Biochemist: The target is a sequence from bacterial alkyl hydroperoxide reductase protein F, and the binder is an antibody Fv.

Target: MLDTNMKTQLRAYLEKLTKPVELIATLDDSAKSAEIKELLTEIAELSEKVTFKEDNTLAVRKPSFLITNPGSHQGPRFCRFSAGS

Starting design: VH: EVQLVESGGGLVQPGGSLRLSCAASGFLFSIYSMNWVRQAPGKGLEWVGQIKSKSDGYTTHYAESVKGRFTISRDDSKNSLYLQMNSLKTEDTAVYYCARAANLIGAINYWGQGTTVTVSS VL: DIVMTQTPLSLSVTPGQPASISCKSSQSLVDSNGINLLNWVLQKPGQSPQRLIYEASINYAGVPDRFSGSGSGTDFTLKISRVEAEDVGVYYCMQSKNLRTFGQGTKLEIK

Structure prediction before any mutation:
Amino acid sequence: MLDTNMKTQLRAYLEKLTKPVELIATLDDSAKSAEIKELLTEIAELSEKVTFKEDNTLAVRKPSFLITNPGSHQGPRFCRFSAGS
Amino acid sequence: EVQLVESGGGLVQPGGSLRLSCAASGFLFSIYSMNWVRQAPGKGLEWVGQIKSKSDGYTTHYAESVKGRFTISRDDSKNSLYLQMNSLKTEDTAVYYCARAANLIGAINYWGQGTTVTVSS
Amino acid sequence: DIVMTQTPLSLSVTPGQPASISCKSSQSLVDSNGINLLNWVLQKPGQSPQRLIYEASINYAGVPDRFSGSGSGTDFTLKISRVEAEDVGVYYCMQSKNLRTFGQGTKLEIK
Repeated sequence: MLDTNMKTQLRAYLEKLTKPVELIATLDDSAKSAEIKELLTEIAELSEKVTFKEDNTLAVRKPSFLITNPGSHQGPRFCRFSAGS
Repeated sequence: EVQLVESGGGLVQPGGSLRLSCAASGFLFSIYSMNWVRQAPGKGLEWVGQIKSKSDGYTTHYAESVKGRFTISRDDSKNSLYLQMNSLKTEDTAVYYCARAANLIGAINYWGQGTTVTVSS
Repeated sequence: DIVMTQTPLSLSVTPGQPASISCKSSQSLVDSNGINLLNWVLQKPGQSPQRLIYEASINYAGVPDRFSGSGSGTDFTLKISRVEAEDVGVYYCMQSKNLRTFGQGTKLEIK
């Protein structure tokens, strides 16, 4: 289950978008990965500026996702998705 | 692709019972609040009720017009939403839509095609 | 319950002209974060309802810019800057602050 703080932060980020971004998720078969996929898909439905894709071939933690410019693989990566502390 | 497919509609007499089903696919059903919305012939949309996700305790809420007569349930293992309708009235005649609420904003963002319930003698 | 009242209930518009639909709630739709929990939904002829606008003024992805929502508290407006033939249908406002309640709907027709 995704925590309320993460949802609140993502809504705030979405409201401040001025330029196109890509959400690039790297996911495994875990329940947490399925939840992250749903959340990121929903964000892409809420804004024309957001696209979502999976790239499960990257050598990074799973689940994680990157917020970046279209065509870039640089930017903040988010790897912590549990309910809070 | 998100799909919601309602079934179980039909003709029933006043005072009768009917059970509607909604088969969900293309999304992780268990984390969403699910809703029933109905539309009487030639009339507007009316929210019927909701059932919240497992993490929110499967809590249910109903419109006053159906409270005590309708029961919403879900089976997450079958990706299915249900509406048990008892003590049906002619006013319950409508197309019944299965609907999914968004996680981030609470708005209803997907509807099925609907199933028709006719309550008539 | 929060009652939602739409005006007008029917609207006939010449193609290319603007349209405006009012929605009033019996209680404030502002949540604790200052966000207006008012949504707009379109039902085209013979179709299921489809999402249009959330948080009073934000278009879902894929919704044309000619649609705009405004308002705050209890008074909200949906505007279509230039009505096109594909815009015909019934427009509903829906509050999501306390459960959900729809307005009566506004039927938009091309004359």

How does this design sit?

Structural biologist: Every structure and binding effect here comes from computation rather than measurement. Numbering runs sequentially along the heavy chain (HC), light chain (LC) and target.

The Fv covers a mostly helical, glutamate-rich surface. HC Leu28, Ile31 and Tyr32 in CDR-H1 gather around target Glu38. In CDR-H3, HC Leu104 lies among target Lys7, Arg11, Leu39, Glu42, Ile43 and Leu46. HC Tyr110 and LC Arg51 meet target Glu45, while LC Tyr54 and Tyr60 rest against target Leu46. This is our initial parent sequence, meaning the best design so far.

Biochemist: Would the HC A102H variant bind the target less well than the parent sequence?

Structural biologist: Yes, it is predicted to bind far less well. HC Ala102 in CDR-H3 only grazes target Glu42, and with histidine no reliable pose emerges. There may be too little room for a ring.

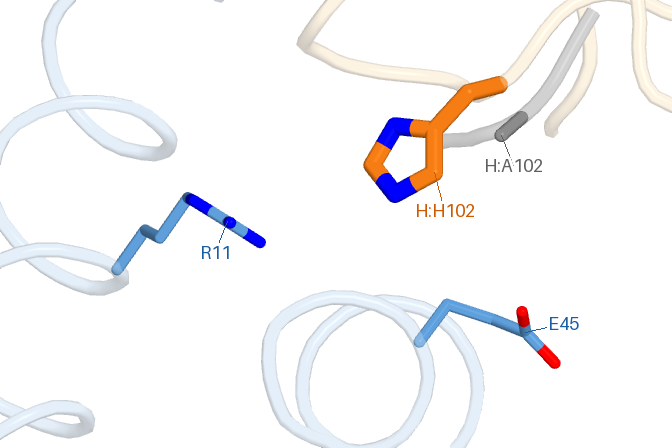
HC A102H near target Arg11 and Glu45, with the old binder overlaid on the new pose (old side chain gray, new orange, target residues blue). Here and below, any dashes link polar atoms that lie close in one sampled model; the description keeps to bonds found in a majority of the models.

Biochemist: True or false: with HC L104Q + LC Y54F, the Fv no longer binds as well as the parent sequence.

Structural biologist: True, predicted binding is much weaker, and the pose is uncertain. Glutamine makes the well-packed HC Leu104 polar, while phenylalanine lacks the hydroxyl that LC Tyr54 offers the backbone of target Leu46. Either could be responsible.

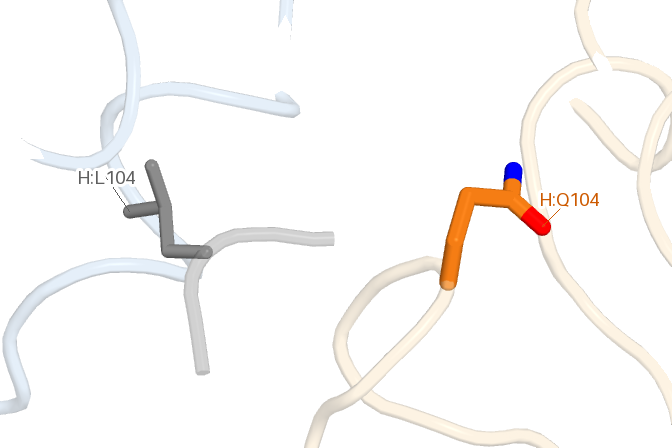
HC L104Q, with the old binder overlaid on the new pose and no target residue near enough to draw.

Biochemist: Suppose I say HC N103W + L104E would impair recognition. True?

Structural biologist: True, modelled recognition is severely impaired. Both original residues make backbone hydrogen bonds to target Glu42, and the variant cannot be placed reliably. Tryptophan's bulk or a new negative charge beside that glutamate might disturb the loop.

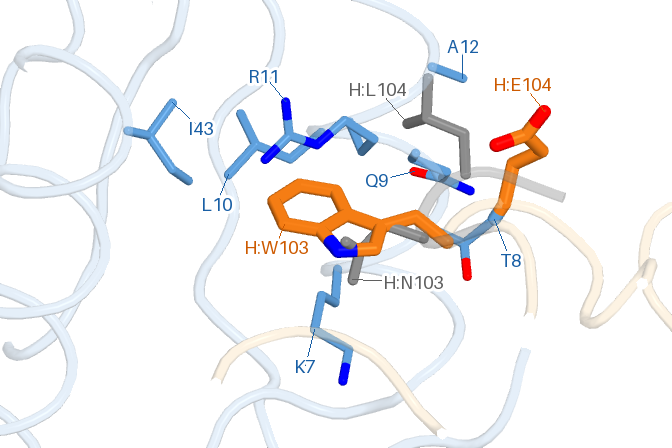
HC N103W + L104E with target Lys7 through Ala12 and Ile43, the old binder overlaid on the new pose.

Biochemist: If the parent sequence acquires HC L28A + A102V, which way does binding move?

Structural biologist: Sharply downward, the prediction says, with no dependable pose. Alanine trims a leucine that touches target Ala34, Glu35 and Glu38, while valine, like histidine, enlarges HC position 102. Their effects cannot be separated.

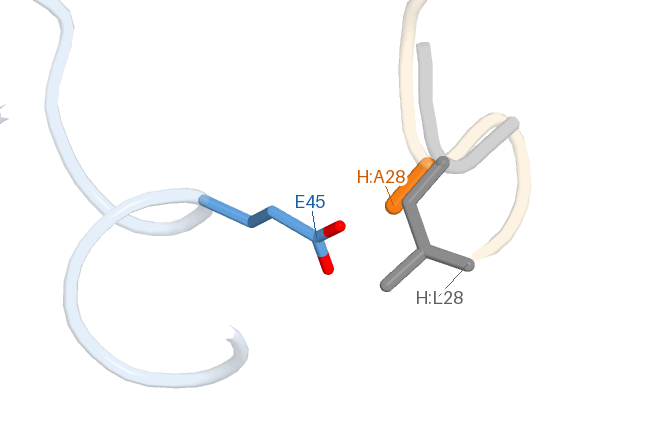
HC L28A with target Glu45, the old binder overlaid on the new pose.

Biochemist: Would HC N103P bind less well?

Structural biologist: Yes, far less well in the prediction, and its placement is unclear. Proline has no amide hydrogen and restricts the backbone, so it plausibly disrupts the backbone hydrogen bond between HC Asn103 and target Glu42.

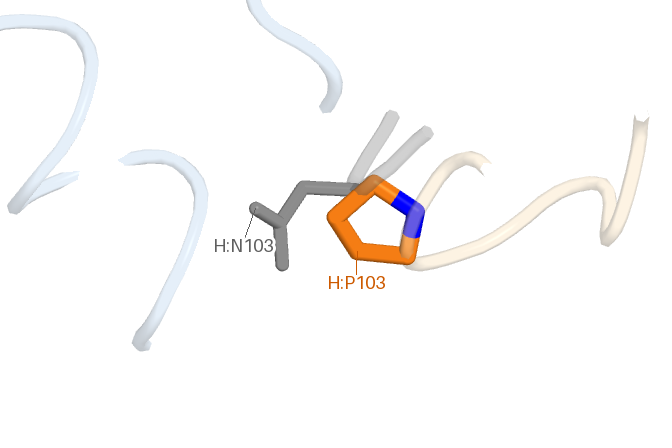
HC N103P, with the old binder overlaid on the new pose and no target residue within drawing range.

Biochemist: True or false: HC L28R + L104E weakens binding.

Structural biologist: True, computed binding is weaker. Two leucines that lie against the target become charged. Arginine might suit the area around target Glu38, and glutamate might be repelled by target Glu42, but without a trustworthy pose that is conjecture.

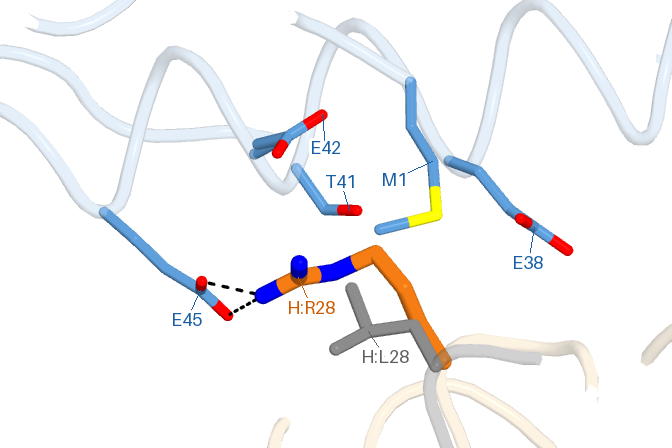
HC L28R with target Met1, Glu38, Thr41, Glu42 and Glu45, the old binder overlaid on the new pose.

Biochemist: LC E55M + N59R would impair recognition. True?

Structural biologist: Not true; predicted recognition improves, and this becomes the parent sequence. In CDR-L2, LC Glu55 forms a salt bridge with target Arg11 but sits near the like charge of target Glu15. Methionine gives up the bridge and rests against that glutamate. LC residue 59 only brushes target Leu46, before and after. Both mutations make the Fv less negative, which may suit this acidic surface.

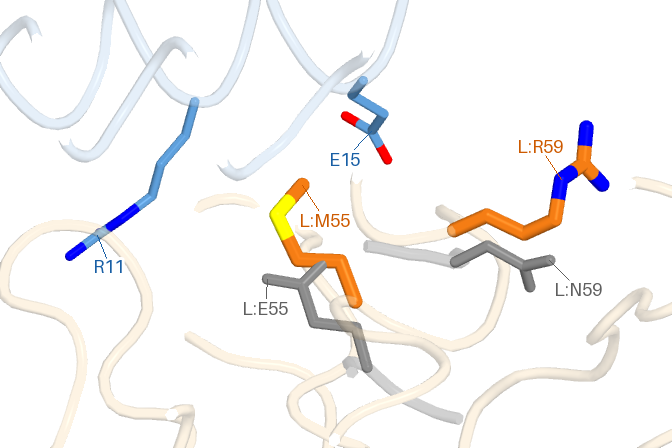
LC E55M + N59R with target Arg11 and Glu15.

Biochemist: If we add HC N103L, where does binding go?

Structural biologist: Upward, by prediction, so it is carried forward. Leucine keeps asparagine's contact with target Leu39 and the backbone hydrogen bond to target Glu42, and adds packing against target Glu38 and Glu42. Glutamates have nonpolar stems, which leucine probably covers better. LC Asp31 also gains a salt bridge with target Arg11.

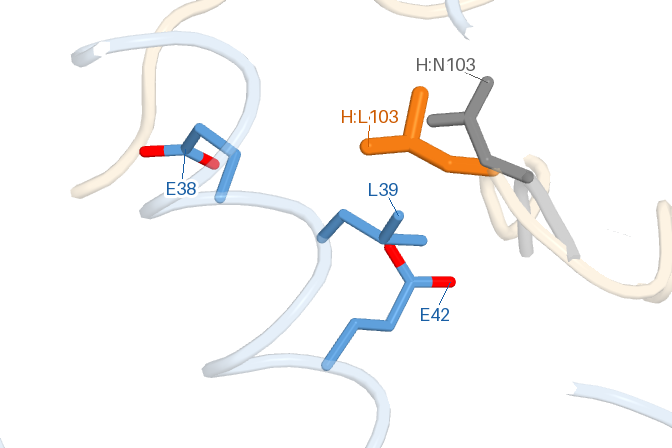
HC N103L with target Glu38, Leu39 and Glu42.

Biochemist: Would LC M55D + I58N bind less well than that parent sequence?

Structural biologist: No, it is expected to bind better, and both mutations stay. LC Asp55 restores that position's salt bridge with target Arg11, although LC Asp31 loses its own. LC Asn58 largely gives up isoleucine's contact with target Glu15, and HC Ile105 gains a backbone hydrogen bond to target Glu42. A negative charge is back near target Glu15, so removing it is apparently not essential. Neither mutation can be credited alone.

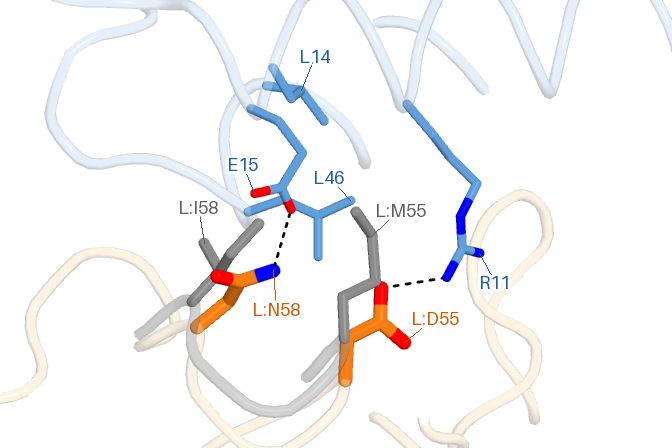
LC M55D + I58N with target Arg11, Leu14, Glu15 and Leu46.

Biochemist: True or false: with HC L28Y + R100A, the Fv no longer binds as well.

Structural biologist: True, modelled binding falls. HC Tyr28 keeps leucine's contacts, while HC Ala100 loses arginine's light touch on target Glu38 and Glu45. HC Tyr110 also lets go of target Glu45. Perhaps the arginine supports CDR-H3 or offsets the target's charge, though this round does not isolate it.

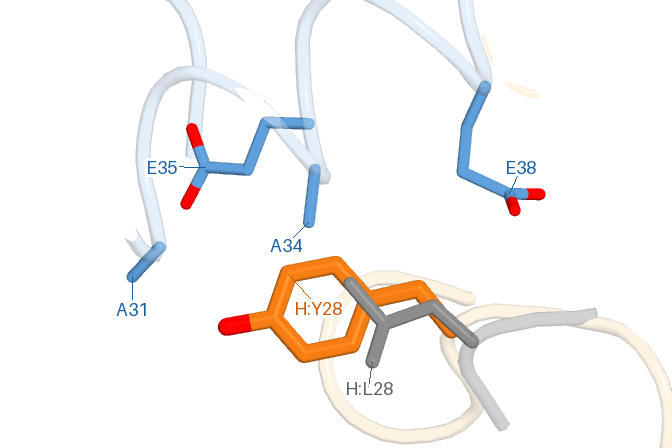
HC L28Y with target Ala31, Ala34, Glu35 and Glu38.

Biochemist: HC N109R would impair recognition. Is that true?

Structural biologist: It is; predicted recognition declines. HC Asn109 hardly reaches target Glu45, whereas arginine forms a salt bridge with it. However, HC Tyr110 and LC Arg51 lose their packing there, and HC Ile105 loses its bond to target Glu42. The new bridge seems to cost more than it brings.

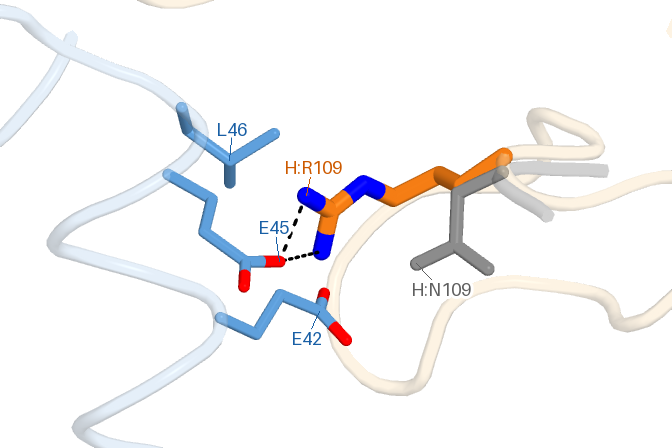
HC N109R with target Glu42, Glu45 and Leu46.

Biochemist: Imagine the parent sequence gains LC D55Y + A61K. Which direction does binding take?

Structural biologist: Downward, as computed. LC Tyr55 replaces the salt bridge to target Arg11 with a hydrogen bond, and HC Leu104 and Ile105 each lose an interaction with that arginine. LC Lys61 keeps alanine's contacts and adds target Ser47. A looser hold on target Arg11 is one plausible cause.

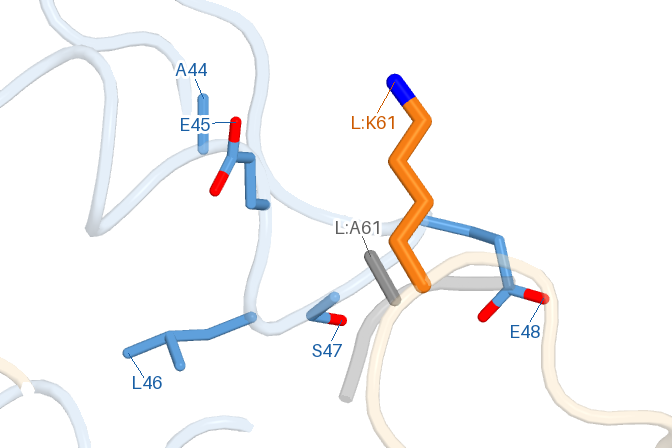
LC A61K with target Ala44 through Glu48.

Biochemist: Would the LC Y54K + R59Y variant bind less well?

Structural biologist: Yes, the predicted loss is large. The framework residue LC Tyr54 lies against target Leu46 and bonds to its backbone, while lysine finds no lasting contact. HC Ile105 also leaves that leucine. LC Tyr59 newly reaches target Leu14, Glu15 and Ser47, but apparently cannot compensate.

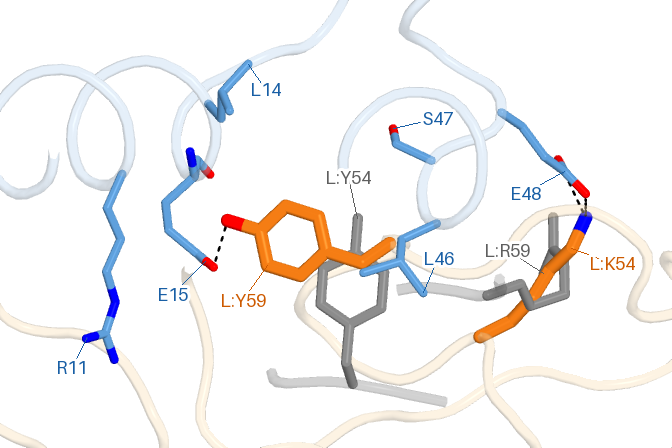
LC Y54K + R59Y with target Arg11, Leu14, Glu15 and Leu46 through Glu48, the old binder overlaid on the new pose.

Biochemist: True or false: HC L28G + R100E binds less well than the parent sequence.

Structural biologist: True, and by a wide predicted margin. Glycine keeps the backbone hydrogen bond to target Glu38 but loses leucine's packing along that helix. HC Glu100 makes no stable contact, and reversing the charge near target Glu38 and Glu45 may add repulsion.

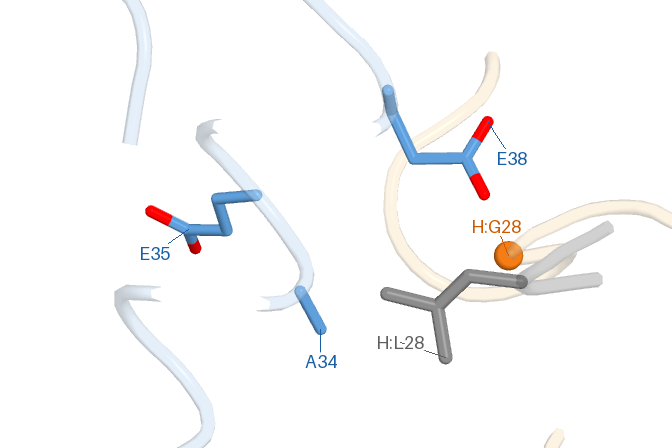
HC L28G with target Ala34, Glu35 and Glu38.

Biochemist: Take the claim that HC F27Y impairs recognition. True?

Structural biologist: Not true; modelled recognition stays about steady, and the parent sequence is retained. Either ring only skims target Glu38, so the added hydroxyl seems to have little to do.

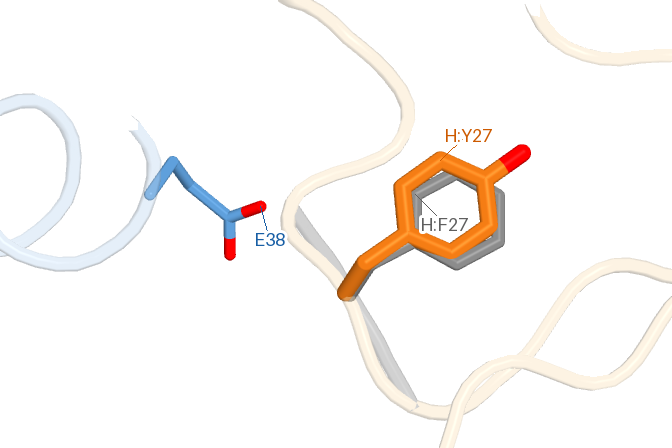
HC F27Y with target Glu38.

Biochemist: With HC I105Q + LC A61L added, where would binding move?

Structural biologist: Steeply downward in the prediction. HC Ile105 nestles against target Arg11 and Leu46 and makes a backbone hydrogen bond to target Glu42; glutamine scarcely meets any of them. LC Leu61 preserves alanine's contacts with target Glu45 and Glu48. That points toward the lost isoleucine without proving it.

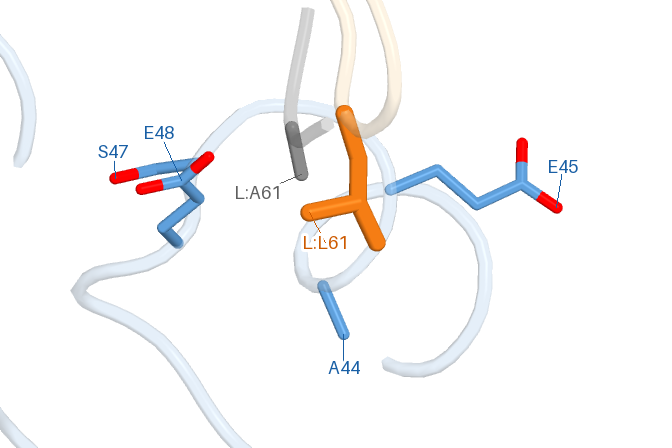
LC A61L with target Ala44, Glu45, Ser47 and Glu48.

Biochemist: Would HC F27T + A102K bind less well?

Structural biologist: Yes, computed binding is far weaker. HC Lys102 forms a salt bridge with target Glu45, but the pose shifts. HC Thr27 loses the ring's faint contact with target Glu38, and HC Leu28, Tyr32 and Leu103 each lose an interaction there too. Crowding at HC position 102 fits again, though the missing ring could also unsettle CDR-H1.

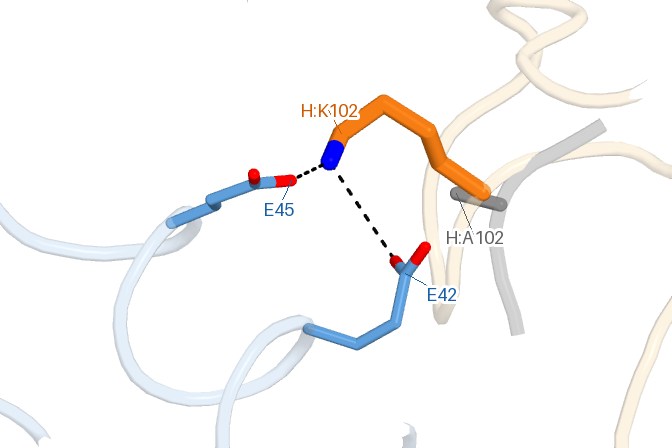
HC A102K with target Glu42 and Glu45.

Biochemist: True or false: with HC Y110L + LC I35V, the Fv no longer binds as well.

Structural biologist: False; it is predicted to bind about as well, and the parent sequence stands. HC Leu110 loses tyrosine's hydrogen bond and packing with target Glu45, and shortening LC Ile35 in CDR-L1 leaves little contact with target Arg11. The contacts do not explain why this is tolerated.

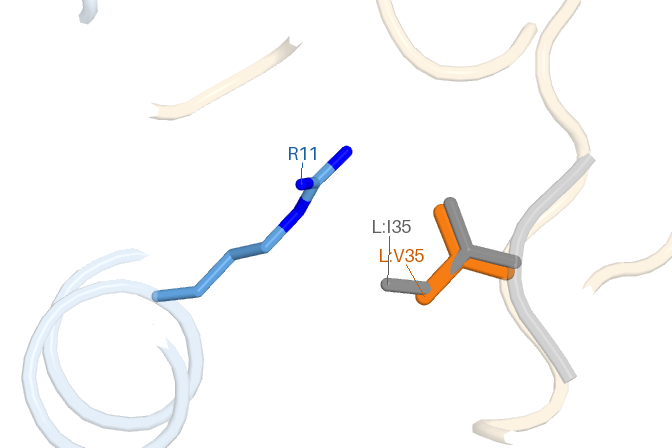
LC I35V with target Arg11.

Biochemist: Which variant ranks highest overall?

Structural biologist: The one carrying HC N103L and LC E55D + I58N + N59R relative to the start. It is predicted to bind far better than the starting design, with moderate confidence in its interface.

Final design: VH: EVQLVESGGGLVQPGGSLRLSCAASGFLFSIYSMNWVRQAPGKGLEWVGQIKSKSDGYTTHYAESVKGRFTISRDDSKNSLYLQMNSLKTEDTAVYYCARAALLIGAINYWGQGTTVTVSS VL: DIVMTQTPLSLSVTPGQPASISCKSSQSLVDSNGINLLNWVLQKPGQSPQRLIYDASNRYAGVPDRFSGSGSGTDFTLKISRVEAEDVGVYYCMQSKNLRTFGQGTKLEIK

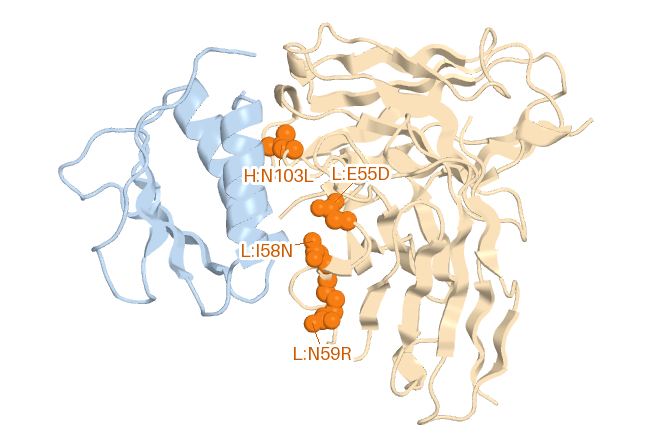
The whole final complex, with the target pale blue, the binder pale orange and side chains that differ from the start as orange spheres.

Biochemist: So what does this target want from a binder?

Structural biologist: The predictions favor nonpolar side chains against its helices, despite their charge. HC Leu103, Leu104 and Ile105 form the center, covering target Lys7, Arg11, Glu38, Leu39 and Leu46 while making backbone hydrogen bonds to target Glu42. On one flank, HC Leu28 and Tyr32 hold target Glu38. On the other, the favored design has LC Tyr54 on target Leu46, LC Arg51 paired with target Glu45, and LC Asp55 paired with target Arg11, alongside LC Asn58 and Arg59. Among the gains, only HC Leu103 is isolated by a single mutation.

They also favor keeping HC Ala102 small and, less certainly, HC Arg100 positive. They disfavor proline at HC 103, and variants that put polar residues at HC 104 or 105, shrink HC Leu28 or replace LC Tyr54. Extra salt bridges to target Glu45 bring no predicted benefit when existing contacts are lost along the way.